# Editing a nanobody against an archaeal glycosyl transferase family 28 protein

The target is an archaeal glycosyl transferase family 28 C-terminal domain-containing protein.

Target sequence: MKIFATLGTHPQPMDRLLEKLDELAGKGRLGKESDLFAQTGSCTHHPINFESKALLEARELEQRIKWADLVISHGGAGSIIHALRLKKKLIVVPRLERFGEHTDSHQVELAKAMERENKAIVVYGMDRLEQAIKDAAKFKPNLDSTRKDLVKAVKACLGPKGLGYGLGCGLG

Starting nanobody, numbered sequentially along the chain: QVQLVESGGGLVRTGGSLRLSCAASGSVSSFLSAKWYRQAPGLQREWIATIYGGDYSDYASSVEGRFTGSRENEETVYLYLNNLEPEDTAVYYCEVRLKGSPPRYWGQGTQVTVSS

This is the structural model for those sequences.
């Protein structure tokens, strides 16, 4: 199974996700023939069990999402929209303020909307990540939304605070 | 401990082809990636390709469409050099990352010479 994980480009690191993925990969718990690649952004952990790159150009990002069978996203609307548009299975691990990962809760609101619409599996705690990856193999997401519908849903989540900042809030 | 051996270099005419290989020996876990570089005399080492797992590869624009990388197995990768030009004359190096290992490993290089 080909897995693309993106931590986004937000200035605050999200090392808890990257560290958990590295642990699972090192223990062989992602599946026997799984390939994982991660965009790490500002994370400080350097994975030893899979390849990664801090920043991807727009073309590279699209190529990695097309390559993937499963996308694991930090909850930014840009990565969510890309994954759903390309009809990919999606796990959302939203950035959380209590871990110093961002300054607002728009990613959590978007993640809840995706879960309610059955468009993604949502994981808040790292103890649930392995099971979510196993469940993703059987997950049948609701992919009937158009790009316009996804953009409208994202704008409804953003509110005034989301306009013009909070890169992880969903514009990429 | 871990040794990398590049091979497959040689002398070919313009328009010719070669297959380079990069093989690891010793106590080796699987490759996470293999990067190919080349260095012509008097020039800086140039990145030309990265071969990932899962049939994903990246190429420098100077070689895209002519060079193709593939993974033979857990311990060996290939770089196919097609439609070679004299400007491709260089020593070709392989750099690898291994699963569970922070260091990167380099080989000694293999010479490719393209004659007109």
């Amino acid at each position: 199974m080909k897995i693309f994980a993106t931590l986004g480009t937000h200035p605050q690191p999200m090392d808890r996700l990257l560290e958990k993925l590295d642990e699972l990969a090192g223990k062989g718990r992602l599946g026997k023939e799984s390939d994982l690649f991660a965009q790490t952004g500002s994370c400080t952990h350097h994975p030893i069990n899979f390849e990664s790159k801090a920043l991807l150009e727009a073309r590279e990002l699209e190529q990695r999402i097309k390559w993937a069978d499963l996308v694991i996203s930090h909850g930014g609307a840009g990565s969510i929209i890309h994954a759903l548009r390309l009809k990919k299975k999606l796990i959302v691990v939203p950035r959380l303020e209590r871990f110093g990962e961002h300054t607002d809760s728009h990613q959590v609101e978007l993640a809840k909307a995706m879960e309610r619409e059955n468009k993604a599996i949502v994981v808040y705690g790292m103890d649930r990540l392995e099971q979510a990856i196993k469940d993703a193999a059987k997950f049948k997401p609701n992919l009937d939304s158009t790009r316009k519908d996804l953009v409208k849903a994202v704008k409804a989540c953003l509110g005034p605070k989301g306009l013009g900042y909070g890169l992880g809030c969903g514009l990429g | 401990q871990v040794q990398l051996v590049e091979s497959g270099g040689g002398l070919v005419r313009t328009g010719g082809s070669l297959r380079l290989s990069c093989a690891a020996s010793g106590s080796v876990s699987s490759f996470l990636s293999a990067k190919w570089y080349r260095q012509a005399p008097g020039l800086q080492r140039e990145w030309i390709a990265t071969i990932y797992g899962g049939d994903y590869s990246d190429y420098a624009s100077s070689v895209e469409g002519r060079f193709t990388g593939s993974r033979e197995n857990e311990e060996t990768v290939y770089l196919y050099l097609n439609n070679l030009e004299p400007e491709d004359t260089a020593v070709y190096y392989c750099e690898v990352r291994l699963k569970g290992s922070p260091p990167r490993y380099w080989g000694q290089g293999t010479q490719v010479t393209v004659s007109s």

All structures and binding effects described here are computed predictions, not laboratory measurements.

## 1. L32Y and G53R

The first variant combines L32Y in the binder's CDR1 with G53R in CDR2, and computed binding goes down sharply. L32 originally rests against target N49, F50 and E51, while G53 only grazes target D35 and W67. The variant cannot be placed reliably on the target, so its contacts are unknown. Either larger side chain might disrupt the fit, and the starting sequence remains the working design.

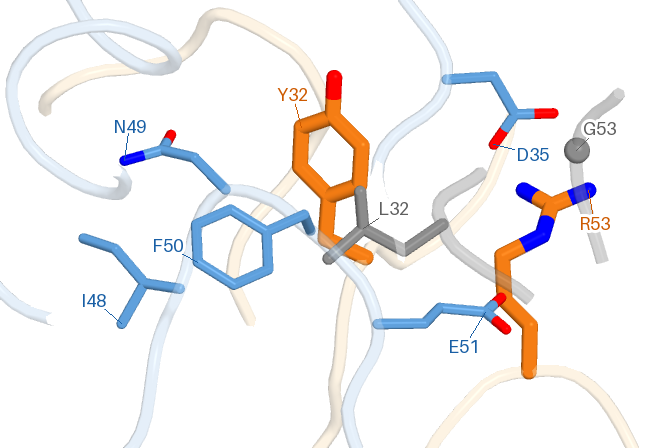
L32Y and G53R are shown with old side chains in gray, new ones in orange, and target D35, I48, N49, F50 and E51 in blue. The close-ups each come from a single predicted structure, whose polar contacts are dashed; a bond that most other predictions lack is treated as absent in the text.

## 2. Y56N

Y56N in CDR2 is predicted to be severely damaging. The tyrosine hydrogen-bonds to target Q63 and lies against Q63, R64 and W67 on a target helix. With asparagine, no dependable binding arrangement emerges. A short amide can form hydrogen bonds, but probably cannot cover the surface that the ring does. Y56 stays.

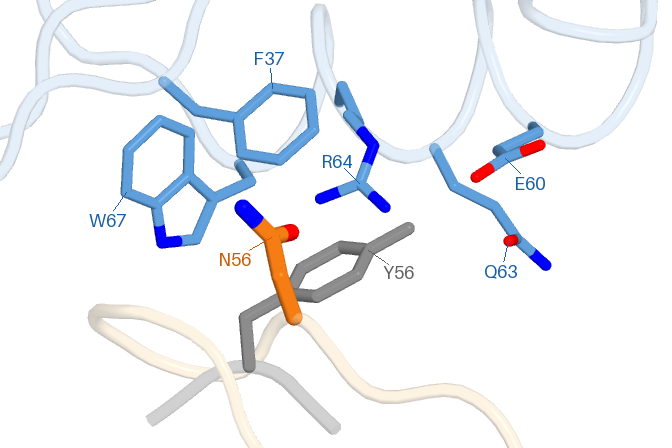
Y56N is shown with target F37, E60, Q63, R64 and W67.

## 3. G53R

On its own, G53R is predicted to boost binding. Where glycine hardly reached the target, arginine settles against target D35 and forms a salt bridge with it. Pairing a long, positive side chain with this carboxylate plausibly explains the gain. It also suggests that the first variant suffered from L32Y, alone or in combination. G53R enters the working design.

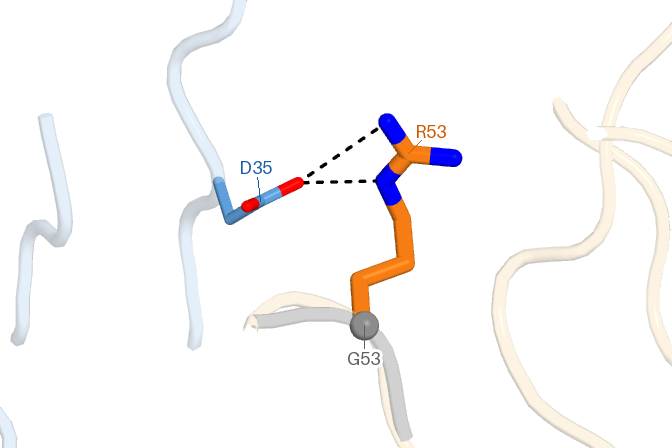
G53R is shown beside target D35.

## 4. D58L

The variant with D58L in CDR2 scores far below the working design. Binder D58 sits near target E60, so removing one of two neighboring negative charges might seem helpful. Yet the leucine variant has no reliable placement, and the known contacts do not explain the loss. The aspartate is kept.

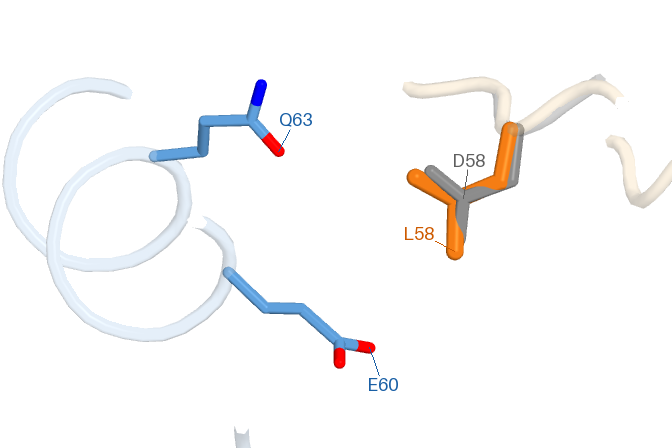
D58L is shown near target E60 and Q63.

## 5. F31M and P102L

With F31M in CDR1 and P102L in CDR3, computed binding goes up. Binder position 31 makes no consistent target contact before or after. At position 102, proline only brushes target I48, whereas leucine nestles against both H46 and I48. A flexible, nonpolar side chain suits the ring and hydrocarbon surfaces of this target loop, although neither edit is tested alone and the credit cannot be assigned. Both are carried forward.

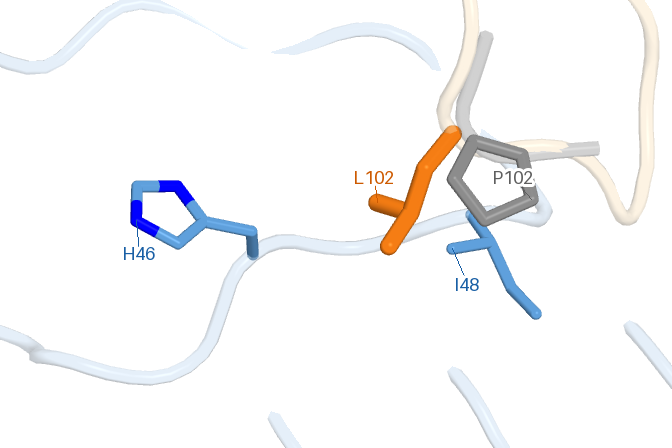
P102L is shown with target H46 and I48.

## 6. Y56F and S101T

Together, Y56F in CDR2 and S101T in CDR3 are predicted to diminish binding. Phenylalanine preserves the ring's contacts with target Q63, R64 and W67, and threonine, like serine, only skims target I48. Elsewhere, binder G54 loses its backbone hydrogen bonds to target D35 and W67, while binder D58 gains a salt bridge with target K53. This suggests an unfavorable shift of CDR2, though the pair does not reveal which edit causes it. Neither is kept.

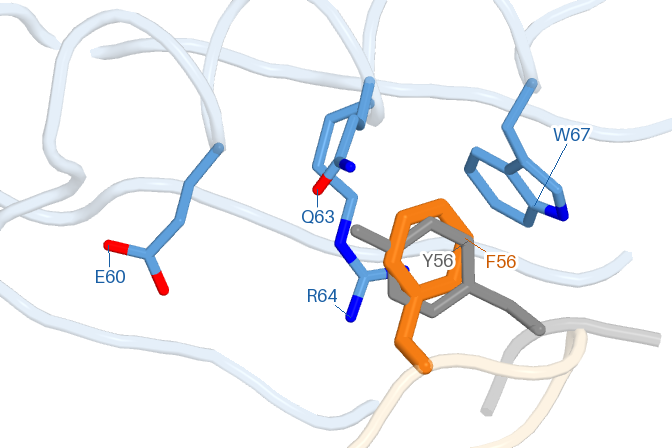
Y56F is shown with target E60, Q63, R64 and W67.

## 7. L98F

L98F in CDR3 is predicted to be deleterious. Both side chains make only marginal contact with target I48, so the ring adds no useful interface. Meanwhile, neighboring binder R97 stops packing against target E51. The extra bulk may disturb how CDR3 presents that arginine, and the working design retains L98.

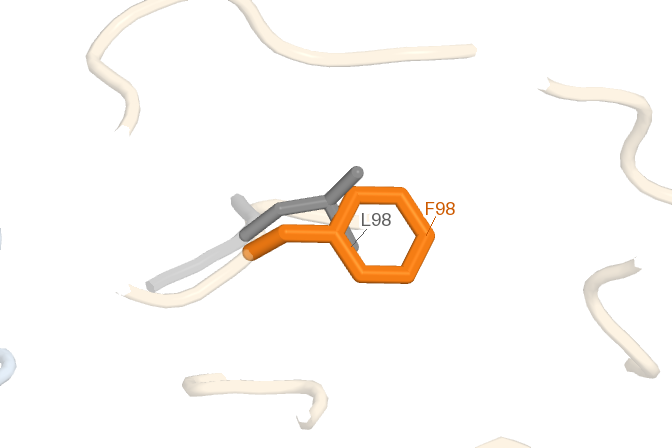
L98F is shown with no target residue close enough to draw.

## 8. D58L

D58L, now in a design that includes F31M and P102L, sends computed binding steeply down again. This time the contacts can be read: leucine removes the like-charge pairing but scarcely meets target E60 and Q63, and binder G54 loses its backbone hydrogen bond to target D35. A hydrophobic side chain seems to gain little beside these polar residues and may unsettle CDR2. The edit is dropped.

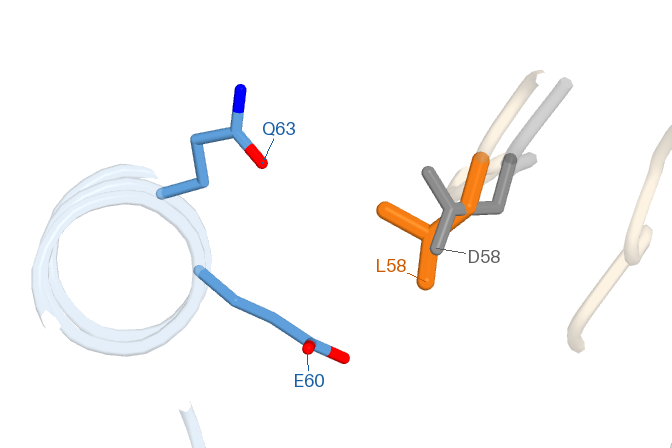
D58L appears alongside target E60 and Q63.

## 9. Y56F

Y56F alone scores below the working design. The ring still lies against target Q63, R64 and W67. As in variant 6, binder G54 loses its backbone hydrogen bonds to target D35 and W67, and binder D58 gains a salt bridge with target K53, so those changes do not require S101T. The tyrosine hydroxyl may help position CDR2, even though the current working design shows no hydrogen bond from Y56 to the target. Tyrosine stays.

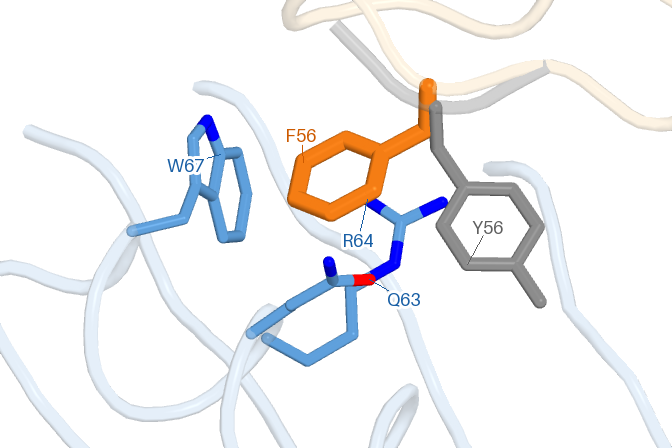
Y56F is shown with target Q63, R64 and W67, with the old binder laid onto the new pose.

## 10. K99S

K99S in CDR3 is predicted to diminish binding greatly. Lysine runs along target N49 and hydrogen-bonds to the backbone of target A25. Serine trades both contacts for a hydrogen bond to N49, and binder R97 loses its packing against target E51. Serine is probably too short to span the same distance, and the edit is discarded.

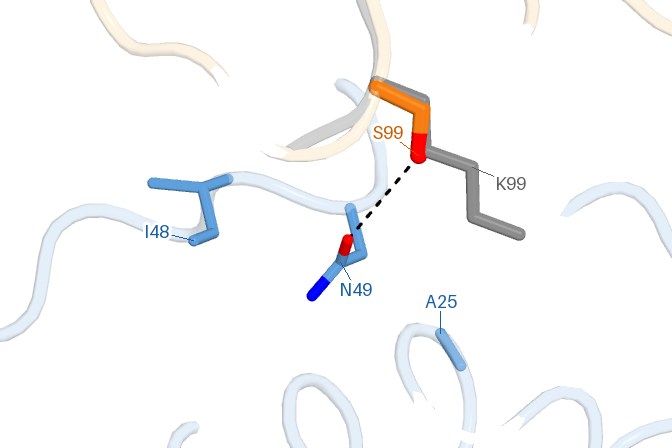
K99S is shown with target A25, I48 and N49.

## 11. K99Y

K99Y also scores far below the working design. Tyrosine reproduces lysine's hydrogen bond to the target A25 backbone and its contact with target N49. However, binder G54 loses its backbone hydrogen bond to target W67, and binder R97 again loses packing against target E51. Reach alone appears insufficient: lysine's charge or flexibility, which neither replacement matches, may matter too. K99 remains.

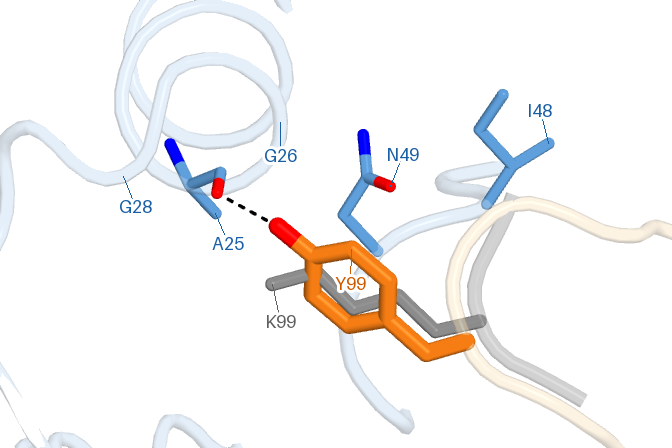
K99Y is shown with target A25, G26, G28, I48 and N49.

## 12. R97N and R104L

The CDR3 pair R97N and R104L is predicted to be strongly deleterious. Binder R97 hydrogen-bonds to the backbone of target P47 and lies against target E51, forming a salt bridge, while binder R104 only grazes E51. The variant yields no trustworthy complex. Losing R97's interactions is the likelier cause, but both edits remove positive charge near E51 and their effects cannot be separated. Both arginines stay.

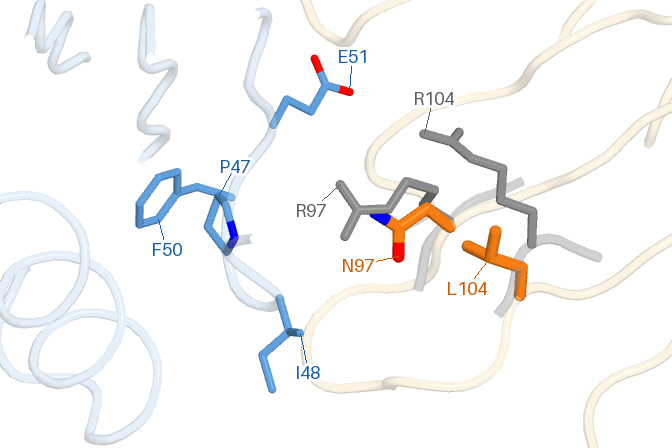
R97N and R104L are shown with target P47, I48, F50 and E51.

## 13. P103E

P103E in CDR3 is predicted to be beneficial. Neither proline nor glutamate makes a lasting target contact, so direct contacts do not explain the gain. Replacing proline frees the backbone and might let the loop settle more comfortably, but that is conjecture. P103E joins the working design.

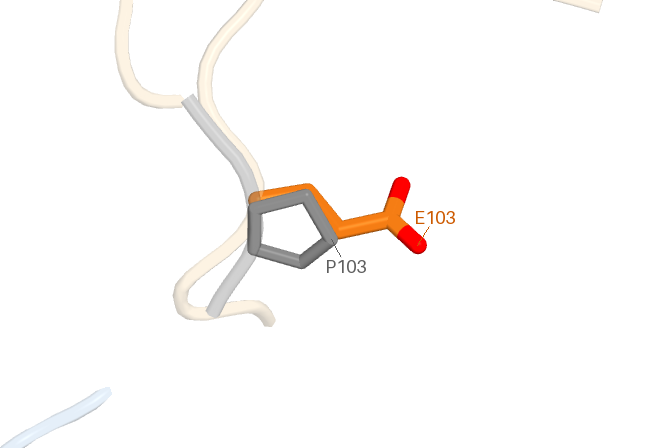
P103E is shown without target residues, as none is close enough to draw.

## 14. Y56Q and K99S

Combining Y56Q with K99S makes computed binding go down sharply. In the working design, Y56 hydrogen-bonds to target Q63 and covers Q63, R64 and W67, while K99 engages target A25 and N49. The variant's position on the target is too uncertain to interpret. K99S was already very costly alone, so the contribution of glutamine is unknown. Neither edit is retained.

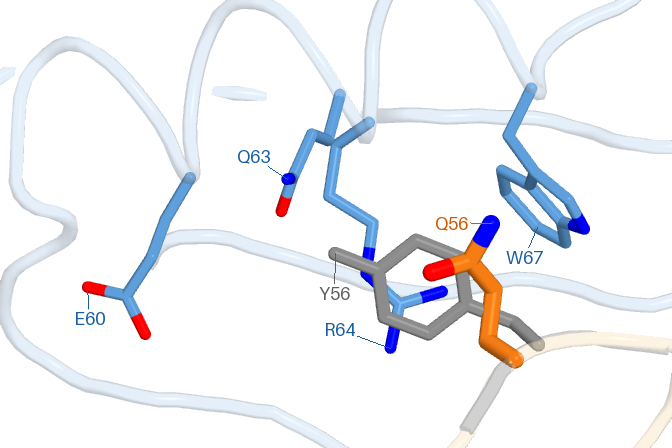
Y56Q is shown with target E60, Q63, R64 and W67.

## 15. G100A

G100A in CDR3 is predicted to be highly damaging. Binder G100 forms a backbone-to-backbone hydrogen bond with target I48, and adding just a methyl group leaves no reliably modelled complex. The close approach may leave no room for a side chain, or the loop may need backbone angles that favor glycine. G100 is kept.

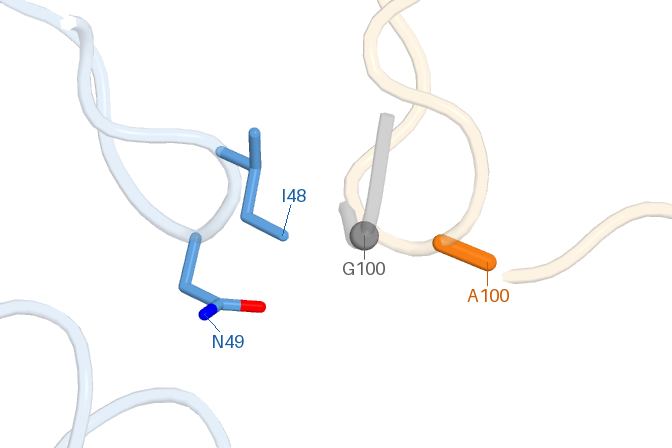
G100A is shown with target I48 and N49, with the variant laid onto the earlier design's pose.

## 16. D58L and S101T

The variant carrying D58L and S101T scores below the working design. Leucine again removes the like-charge pairing with target E60 while making only glancing contact with E60 and Q63. Binder position 101 remains at the fringe of target I48. The loss is smaller than with D58L alone, but the working design has also changed, so S101T cannot be credited with softening it. Both edits are dropped.

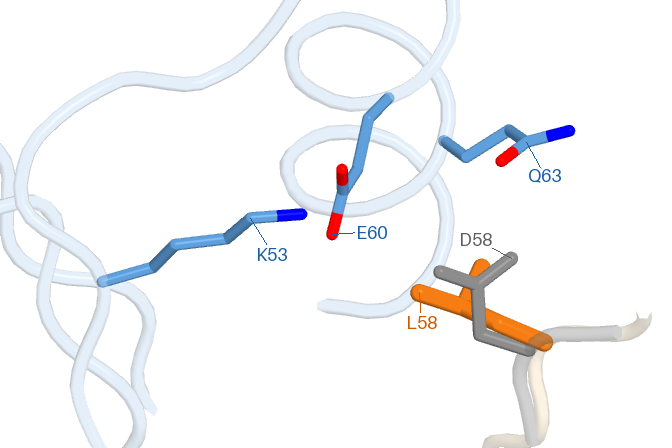
D58L is shown with target K53, E60 and Q63.

## 17. L98F and L102D

L98F and L102D, both in CDR3, are together predicted to diminish binding. Binder F98 still hardly reaches target I48. Aspartate at 102 exchanges leucine's packing against target H46 and I48 for a hydrogen bond to H46, and binder G100 gains a backbone hydrogen bond to target N49. The new bonds may not repay the lost nonpolar contact, but L98F was unfavorable alone and could account for the decline. Neither is adopted.

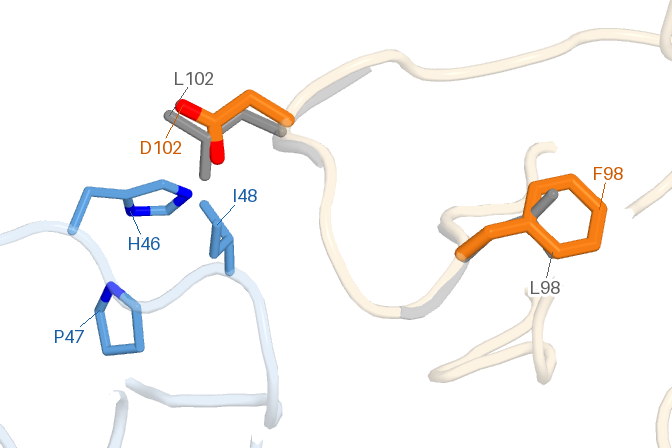
L102D and L98F are shown with target H46, P47 and I48.

## The final design

The best design is variant 13, which carries F31M, G53R, P102L and P103E. It scores far above the starting nanobody, and its interface is predicted with moderate confidence.

Final sequence: QVQLVESGGGLVRTGGSLRLSCAASGSVSSMLSAKWYRQAPGLQREWIATIYRGDYSDYASSVEGRFTGSRENEETVYLYLNNLEPEDTAVYYCEVRLKGSLERYWGQGTQVTVSS

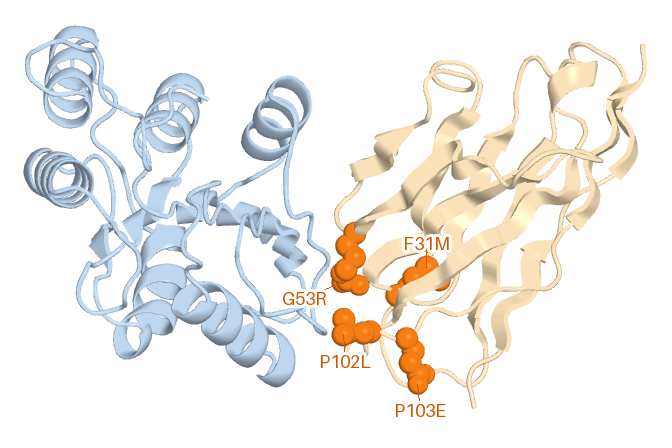
The whole final complex is shown with the target in pale blue, the binder in pale orange, and side chains that differ from the start as orange spheres.

## What this target wants from a binder

In CDR2, the predictions favor arginine at 53 to pair with target D35, and tyrosine at 56 to cover target Q63, R64 and W67. They also prefer aspartate to leucine at 58, despite the nearby target E60. Binder Y52 against target F37 and E51, and the G54 backbone bond to target W67, complete this patch, though neither residue is edited.

In CDR3, they favor keeping arginine at 97 beside target E51, lysine at 99 reaching target A25, and glycine at 100 against the backbone of target I48. Nonpolar leucine at 102 appears to suit target H46 and I48, and glutamate is preferred to proline at 103 without a steady contact. The evidence for 97 and 102 comes only from paired edits. In CDR1, L32 rests against target N49 and F50, and the unedited S33 hydrogen-bonds to target E51.

The predictions argue against removing the ring or hydroxyl of binder Y56, replacing K99 with serine or tyrosine, adding a side chain at 100, or adding aromatic bulk at 98 and probably 32. They favor edits that leave the surrounding interface intact, since a replacement can keep its own contacts and still cost those of binder G54 or R97.